A strand edge on a protein's surface poses a double chemical problem: its backbone needs hydrogen-bond partners, while the mixed greasy and charged side chains around it need suitable neighbors. This site on a bacterial phenylacetic acid degradation protein is such an edge, flanked by helices and loops. Nothing here has been tested at the bench, and all structures and binding effects are a model's predictions.

Target sequence: MNSMAETLGYDIVEVSNGRAAISAEPTAAHLNPAGTVHGGLSATLLDSCMGLAVHSTLDKGFGQTTLEFKISLVRAVTPETGLVRAEGSVIFRGRRVSTAEGRLTDTEGRILAHGTTTCLIFEY

Starting minibinder, 91 residues: HPPERLELRGRSASGKEMTFEVERLPDDPDVPTPNFSARQRNPGNAFDPGAVFIRLMELGREYLDPRADDRERLRAEIDAVFDEALAAADR

Predicted starting complex, target first:
């Protein structure tokens, strides 16, 4: 079975405790009918990096799942944009709930999208 | 002395280079613990490249935990996961 990472072609680059980075290079397969990159790619990259940032703070035996997230798309992404990087950072880490923020940037550091998430923490 | 760093390097049969590293970082009062950093370059997994990273990260974090009680077994499992990812990179 293919993962979302394999399906969309993104890679986890780095994880530190409470932070994560994911990269992708948009292709024609990611386009919407108007010829720009579908917002769903940006949403998936941000959701994944924020969720992974939260996941990185968990001890063995704990999981997390997204309760809700929101993104704002602030600059168009196209195949000419090149490599994009999503970086997630935990804002708040409680026993049962964690929040995180994320930013999607191009190679020049320009903001393409950003968002926030709320994750539930549970024990197996 | 418990290890503080783990680094894996390999090259697939087709020449794809893969690296994975994890290190224990100093404790940070703003992070629950344990504090660590994991990163990779050129990952390849025909089935789930994200799951390979996460599994290596979790195993590596356990391997570097000063409380680990079977590092030889953890290292063997880490090597097996990494070798399978190298084999899958060419598919």
């Amino acid at each position: 079975m293919n993962s979302m990472a394999e399906t969309l072609g993104y890679d986890i680059v780095e994880v530190s405790n409470g932070r994560a980075a994911i990269s992708a290079e948009p292709t024609a397969a990611h386009l919407n009918p108007a010829g720009t990159v579908h917002g769903g790619l940006s949403a998936t990259l941000l959701d994944s990096c924020m969720g992974l940032a939260v996941h990185s703070t968990l001890d063995k035996g704990f999981g997390q799942t997204t309760l809700e997230f929101k993104i704002s798309l602030v600059r168009a992404v196209t195949p000419e944009t090149g490599l994009v990087r999503a970086e997630g950072s935990v804002i708040f880490r409680g026993r049962r709930v964690s929040t995180a923020e994320g930013r999607l940037t191009d190679t020049e550091g320009r903001i393409l999208a950003h968002g926030t998430t709320t994750c539930l923490i549970f024990e197996y | 002395h418990p290890p503080e760093r783990l680094e894996l390097r390999g090259r697939s049969a087709s020449g794809k280079e893969m690296t994975f590293e994890v290190e224990r970082l100093p404790d940070d009062p703003d992070v629950p613990t344990p504090n660590f950093s994991a990163r990779q370059r050129n990952p390849g997994n025909a089935f789930d490249p994200g799951a390979v990273f996460i599994r290596l990260m979790e195993l590596g974090r356990e391997y570097l935990d000063p409380r680990a009680d079977d590092r030889e077994r953890l290292r063997a499992e880490i090597d097996a996961v990494f070798d399978e990812a190298l084999a899958a990179a060419d598919r």

The binder's third strand pairs with the target edge, with F36, A38 and Q40 making backbone hydrogen bonds to target N17, V15 and V13. Its first helix covers target I12, V15 and L52 with F53, I54 and M57, then adds polar contacts through E58, R61 and E62. Each candidate is compared with the parent sequence, the best design up to that point.

The first candidate puts F36T and A38R into the strand, and predicted binding is sharply reduced. F36 had rested against target V15, N17 and S56, while A38 paired with V15. The variant cannot be placed reliably. Losing the ring or crowding in an arginine could each be responsible.

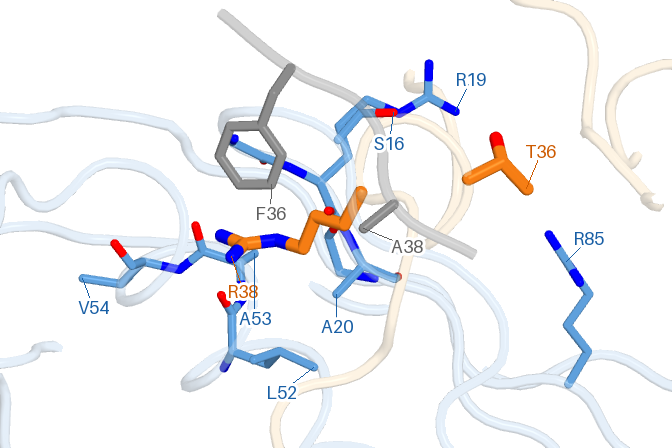
F36T and A38R overlaid on the parent's pose near target S16 and L52, with old side chains gray, new ones orange and target residues blue. Only one of the repeated predictions is pictured each time, with dashes for its possible hydrogen bonds; the text counts only contacts that most of the models share.

With R61P in the helix, computed binding goes far down, and no dependable complex emerges. Proline cannot replace arginine's hydrogen bond to the backbone of target L58, and it probably distorts the helix too.

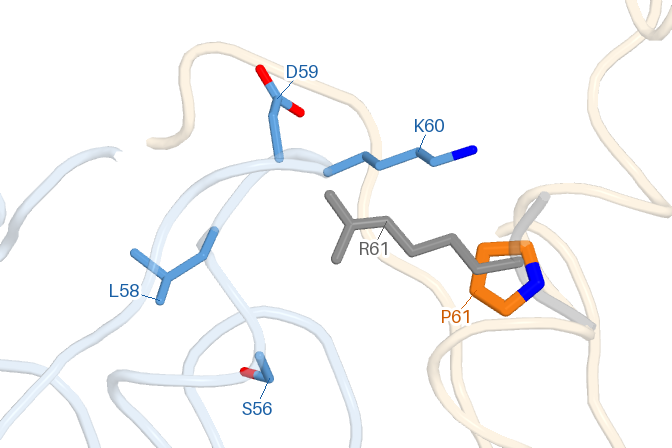
R61P overlaid on the parent's pose beside target S56, L58, D59 and K60.

F47S in a loop and I54L in the helix leave predicted binding essentially unchanged. F47 had no steady partner, and serine only grazes target E6. Leucine keeps isoleucine's contact with target I12 but loses L52, perhaps offset by new packing elsewhere on target N17 and E6. Neither mutation is kept.

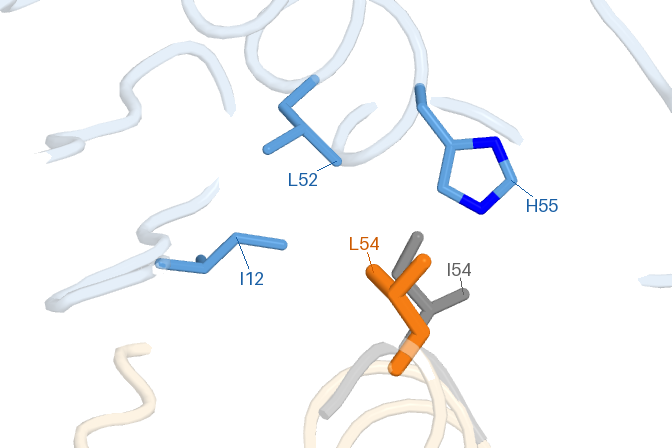
I54L with target I12, L52 and H55.

The loop mutation A46P is predicted to be harmless, though no improvement, and is set aside. Alanine only brushed target E6 and proline makes no lasting contact, so little seems to be at stake here.

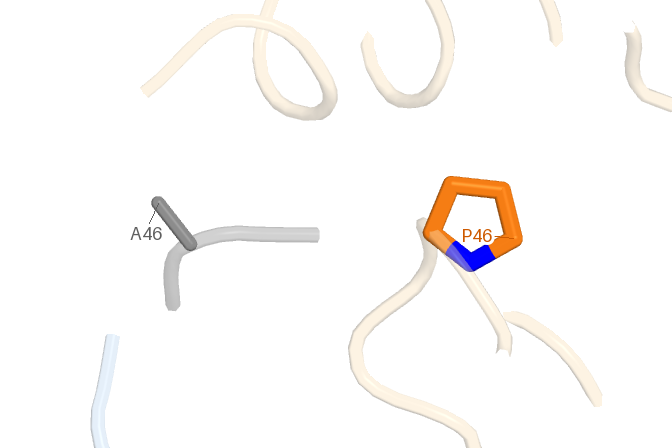
A46P, with the old binder overlaid on the new pose and no target residue close enough to draw.

Predicted affinity decreases with the strand mutations F36I and Q40Y. Besides pairing with target V13, Q40 lay against target I12 and hydrogen-bonded to its backbone, a geometry tyrosine is unlikely to copy. Isoleucine also offers less surface than the F36 ring. The variant's placement is uncertain, so both explanations are tentative.

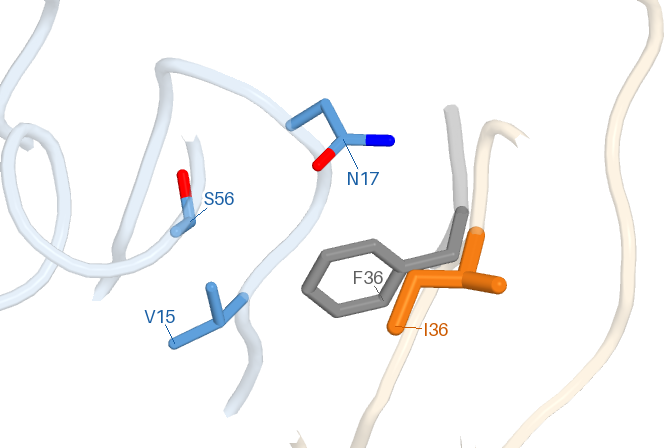
F36I with target V15, N17 and S56.

E58D shortens an acidic side chain in the helix, and predicted binding is improved. Aspartate retains the hydrogen bond to target H55 and now packs against it as well. Nearby, binder R61 gains a bond to the H55 backbone and contact with target S56, suggesting that the shorter acid lets the helix settle more snugly. This becomes the parent sequence.

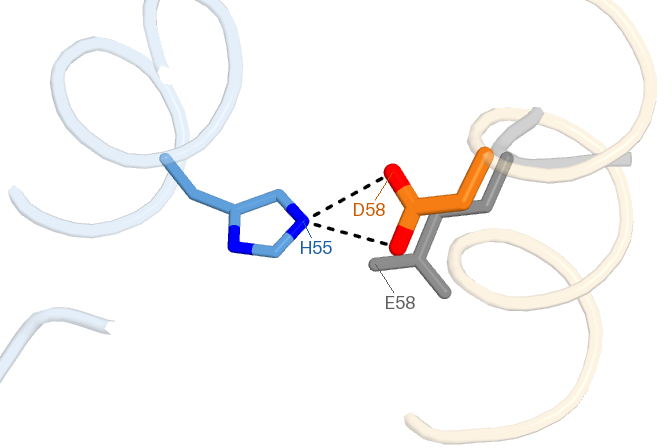
E58D beside target H55.

Combining N35T in a loop with R61I in the helix is predicted to be very harmful. N35 lay against target N17, and R61 bonded to the backbone of target H55, S56 and L58. No trustworthy pose remains. Isoleucine's side chain cannot donate hydrogen bonds, which echoes R61P, although N35T may contribute.

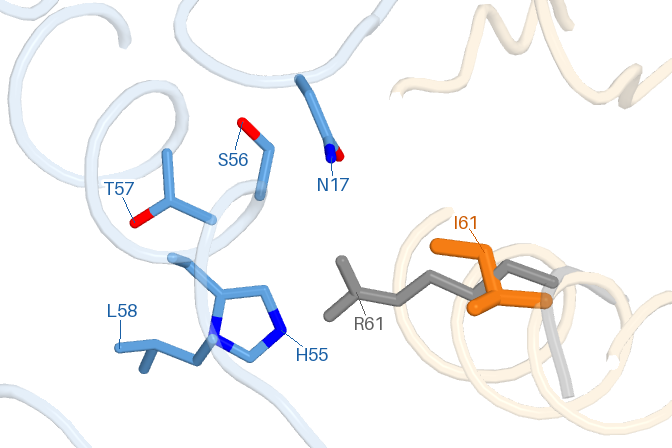
R61I overlaid on the parent's pose near target H55, S56, T57 and L58.

Computed binding goes up with V31L in a loop and G50E in the helix. Leucine keeps valine's contacts with target N17 and T57 and reaches R93 too. Where glycine scarcely met target A5, glutamate hydrogen-bonds to target Y10 and lies against Y10 and I12. Either longer side chain could explain the gain, and both join E58D in the parent sequence.

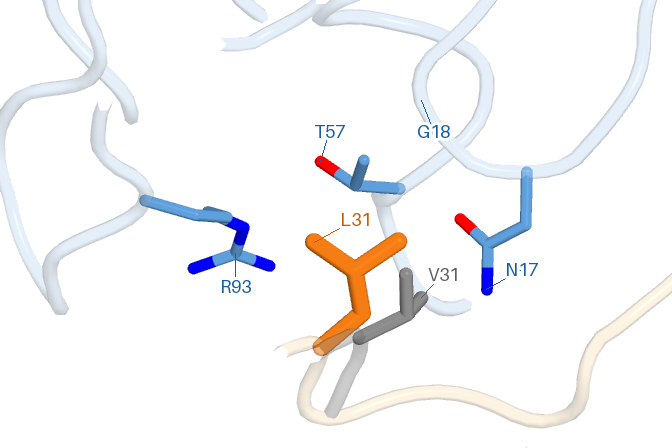
V31L with target N17, G18, T57 and R93.

The candidate carrying S37N and A38L in the strand is far inferior by the score. Position 37 touches the target only lightly before and after, but leucine at 38 loses alanine's backbone bond to target V15. As with A38R, extra bulk may keep the strands from closing together.

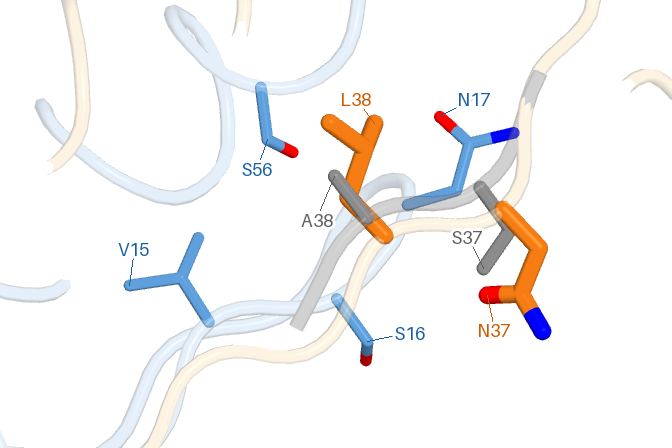
A38L and S37N near target V15, S16, N17 and S56, with the old binder overlaid on the new pose.

Pairing S37K in the strand with D58L in the helix reduces predicted binding. Lysine turns serine's glancing contacts into packing on target E14 and S16, plus a salt bridge to E14. Leucine, however, gives up the hydrogen bond and close contact with target H55, a loss that plausibly outweighs the new charge pair.

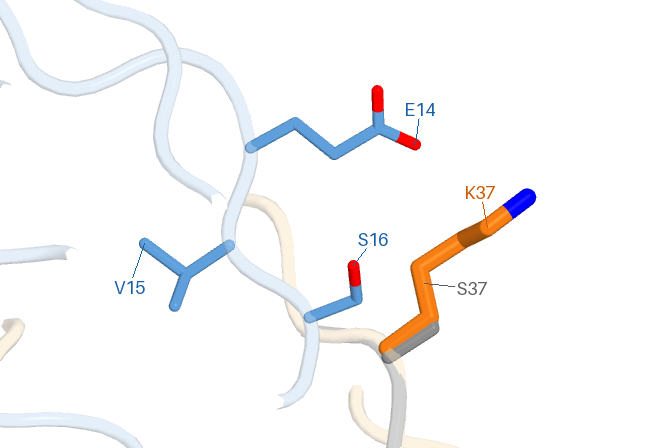
S37K with target E14, V15 and S16.

With A38G in the strand and P49V in a loop, predicted affinity decreases steeply. Glycine keeps the backbone bond to target V15, while position 49 shifts from target A5 and E6 to I12. Elsewhere, binder F36 loses its packing on V15 and binder T33 its bonds to target N17. Both mutations add backbone freedom, which may loosen the interface.

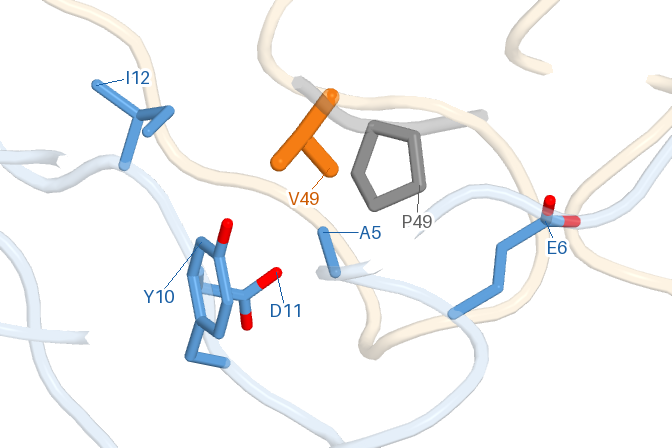
P49V with target A5, E6, Y10, D11 and I12.

L31V in the loop and F36Y in the strand send computed binding far down. Valine holds target T57 but releases N17 and R93. Tyrosine keeps the backbone bond to target N17 yet loses phenylalanine's packing across V15, S16, N17 and S56. Its hydroxyl may fit poorly there, though that effect cannot be separated from L31V.

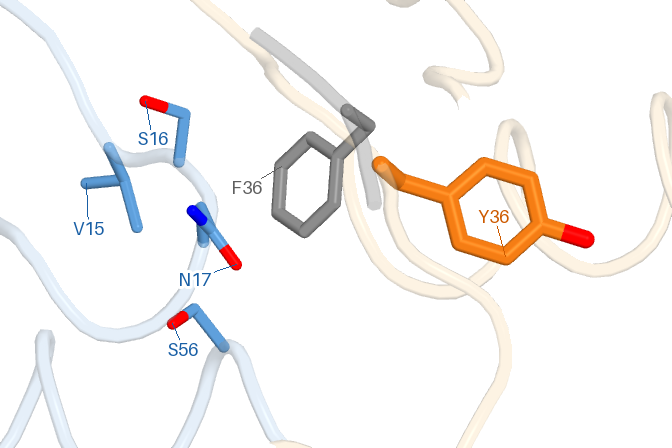
F36Y with target V15, S16, N17 and S56.

A46P returns alongside its loop neighbor D48E, and predicted binding is about unchanged. Position 46 stays clear of the target, and glutamate drops aspartate's hydrogen bond to target S3, while the binder's helix gains contacts with target A5 and I12. The S3 bond looks dispensable. The parent sequence stays as it is.

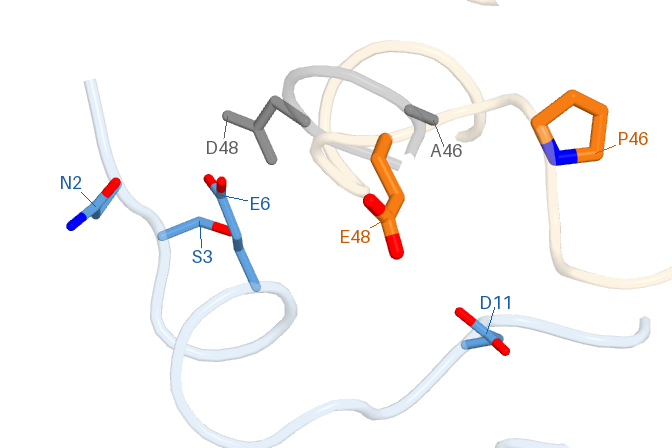
D48E and A46P near target N2, S3, E6 and D11.

The loop mutations L31H and T33N are predicted to be harmful. Histidine retains only target N17 among leucine's partners. T33 had hydrogen-bonded to target N17 and the backbone of T57, whereas asparagine merely skims them. Being polar is apparently not enough without a matching shape.

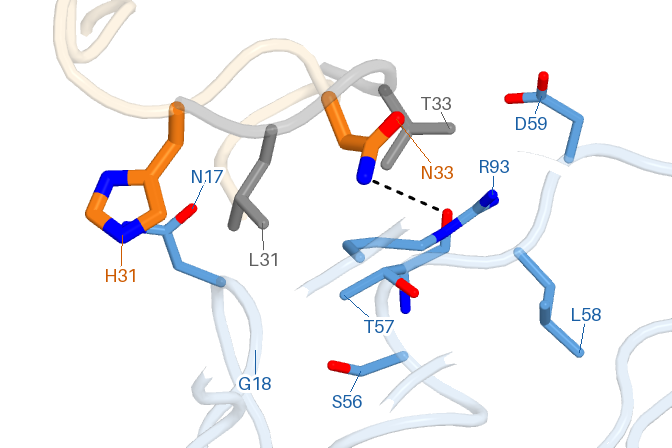
T33N and L31H near target N17, T57, D59 and R93.

Predicted affinity increases with S37V in the strand and F47H in a loop. Valine, whose branched shape suits strands, rests on target E14 and S16, which serine hardly reached. Histidine trades a faint contact with target E6 for a hydrogen bond to the backbone of target M1. Either could help, and both are carried forward.

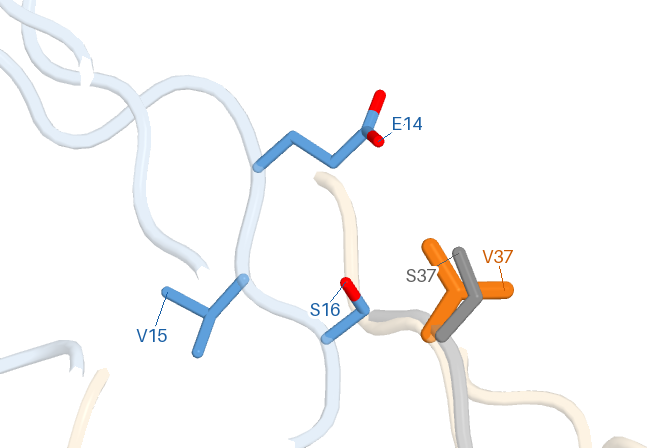
S37V with target E14, V15 and S16.

A candidate with the loop mutations P32T and D48I is superior by the score, and both are kept. Threonine loses proline's contact with target R93. Isoleucine gives up bonds to target S3 and E6 and only grazes D11, and binder E50 loses its bond to target Y10. Binder H47 does gain a hydrogen bond and packing with D11, but the contacts do not clearly explain the improvement.

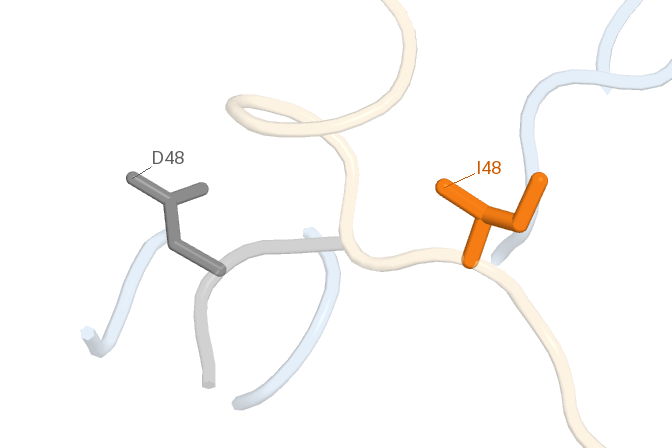
D48I, with the old binder overlaid on the new pose and no target residue near enough to draw.

The best design overall carries V31L, P32T, S37V, F47H, D48I, G50E and E58D, and its predicted binding is greatly improved over the start, with a confidently modelled interface.

Final sequence: HPPERLELRGRSASGKEMTFEVERLPDDPDLTTPNFVARQRNPGNAHIPEAVFIRLMDLGREYLDPRADDRERLRAEIDAVFDEALAAADR

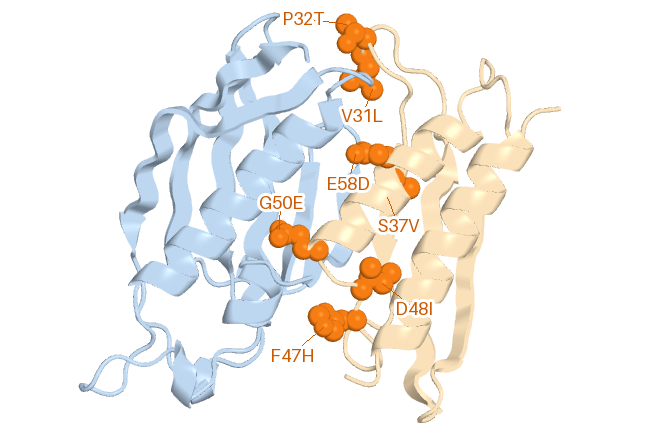
The final complex, with the target pale blue, the binder pale orange and side chains that differ from the start as orange spheres.

Against this target, the predictions favor a closely paired strand, with binder phenylalanine at 36, alanine at 38 and glutamine at 40, and with V37 and R39 meeting target E14. On the helix, they favor hydrophobic cover for target I12 and V15 from positions 53, 54 and 57, followed by a short acid at 58 for target H55 and arginine at 61 for the target backbone. Binder E62 pairs with target K60, though like R39, F53 and M57 it is never varied.

Binder L31, T33, H47 and E50 are also favored, on the evidence of paired mutations, while loop positions 46 to 48 tolerate varied side chains. The changes to avoid, also mostly seen in pairs, are replacing F36, putting bulk or glycine at 38, and removing the hydrogen-bonding side chains at 58 and 61.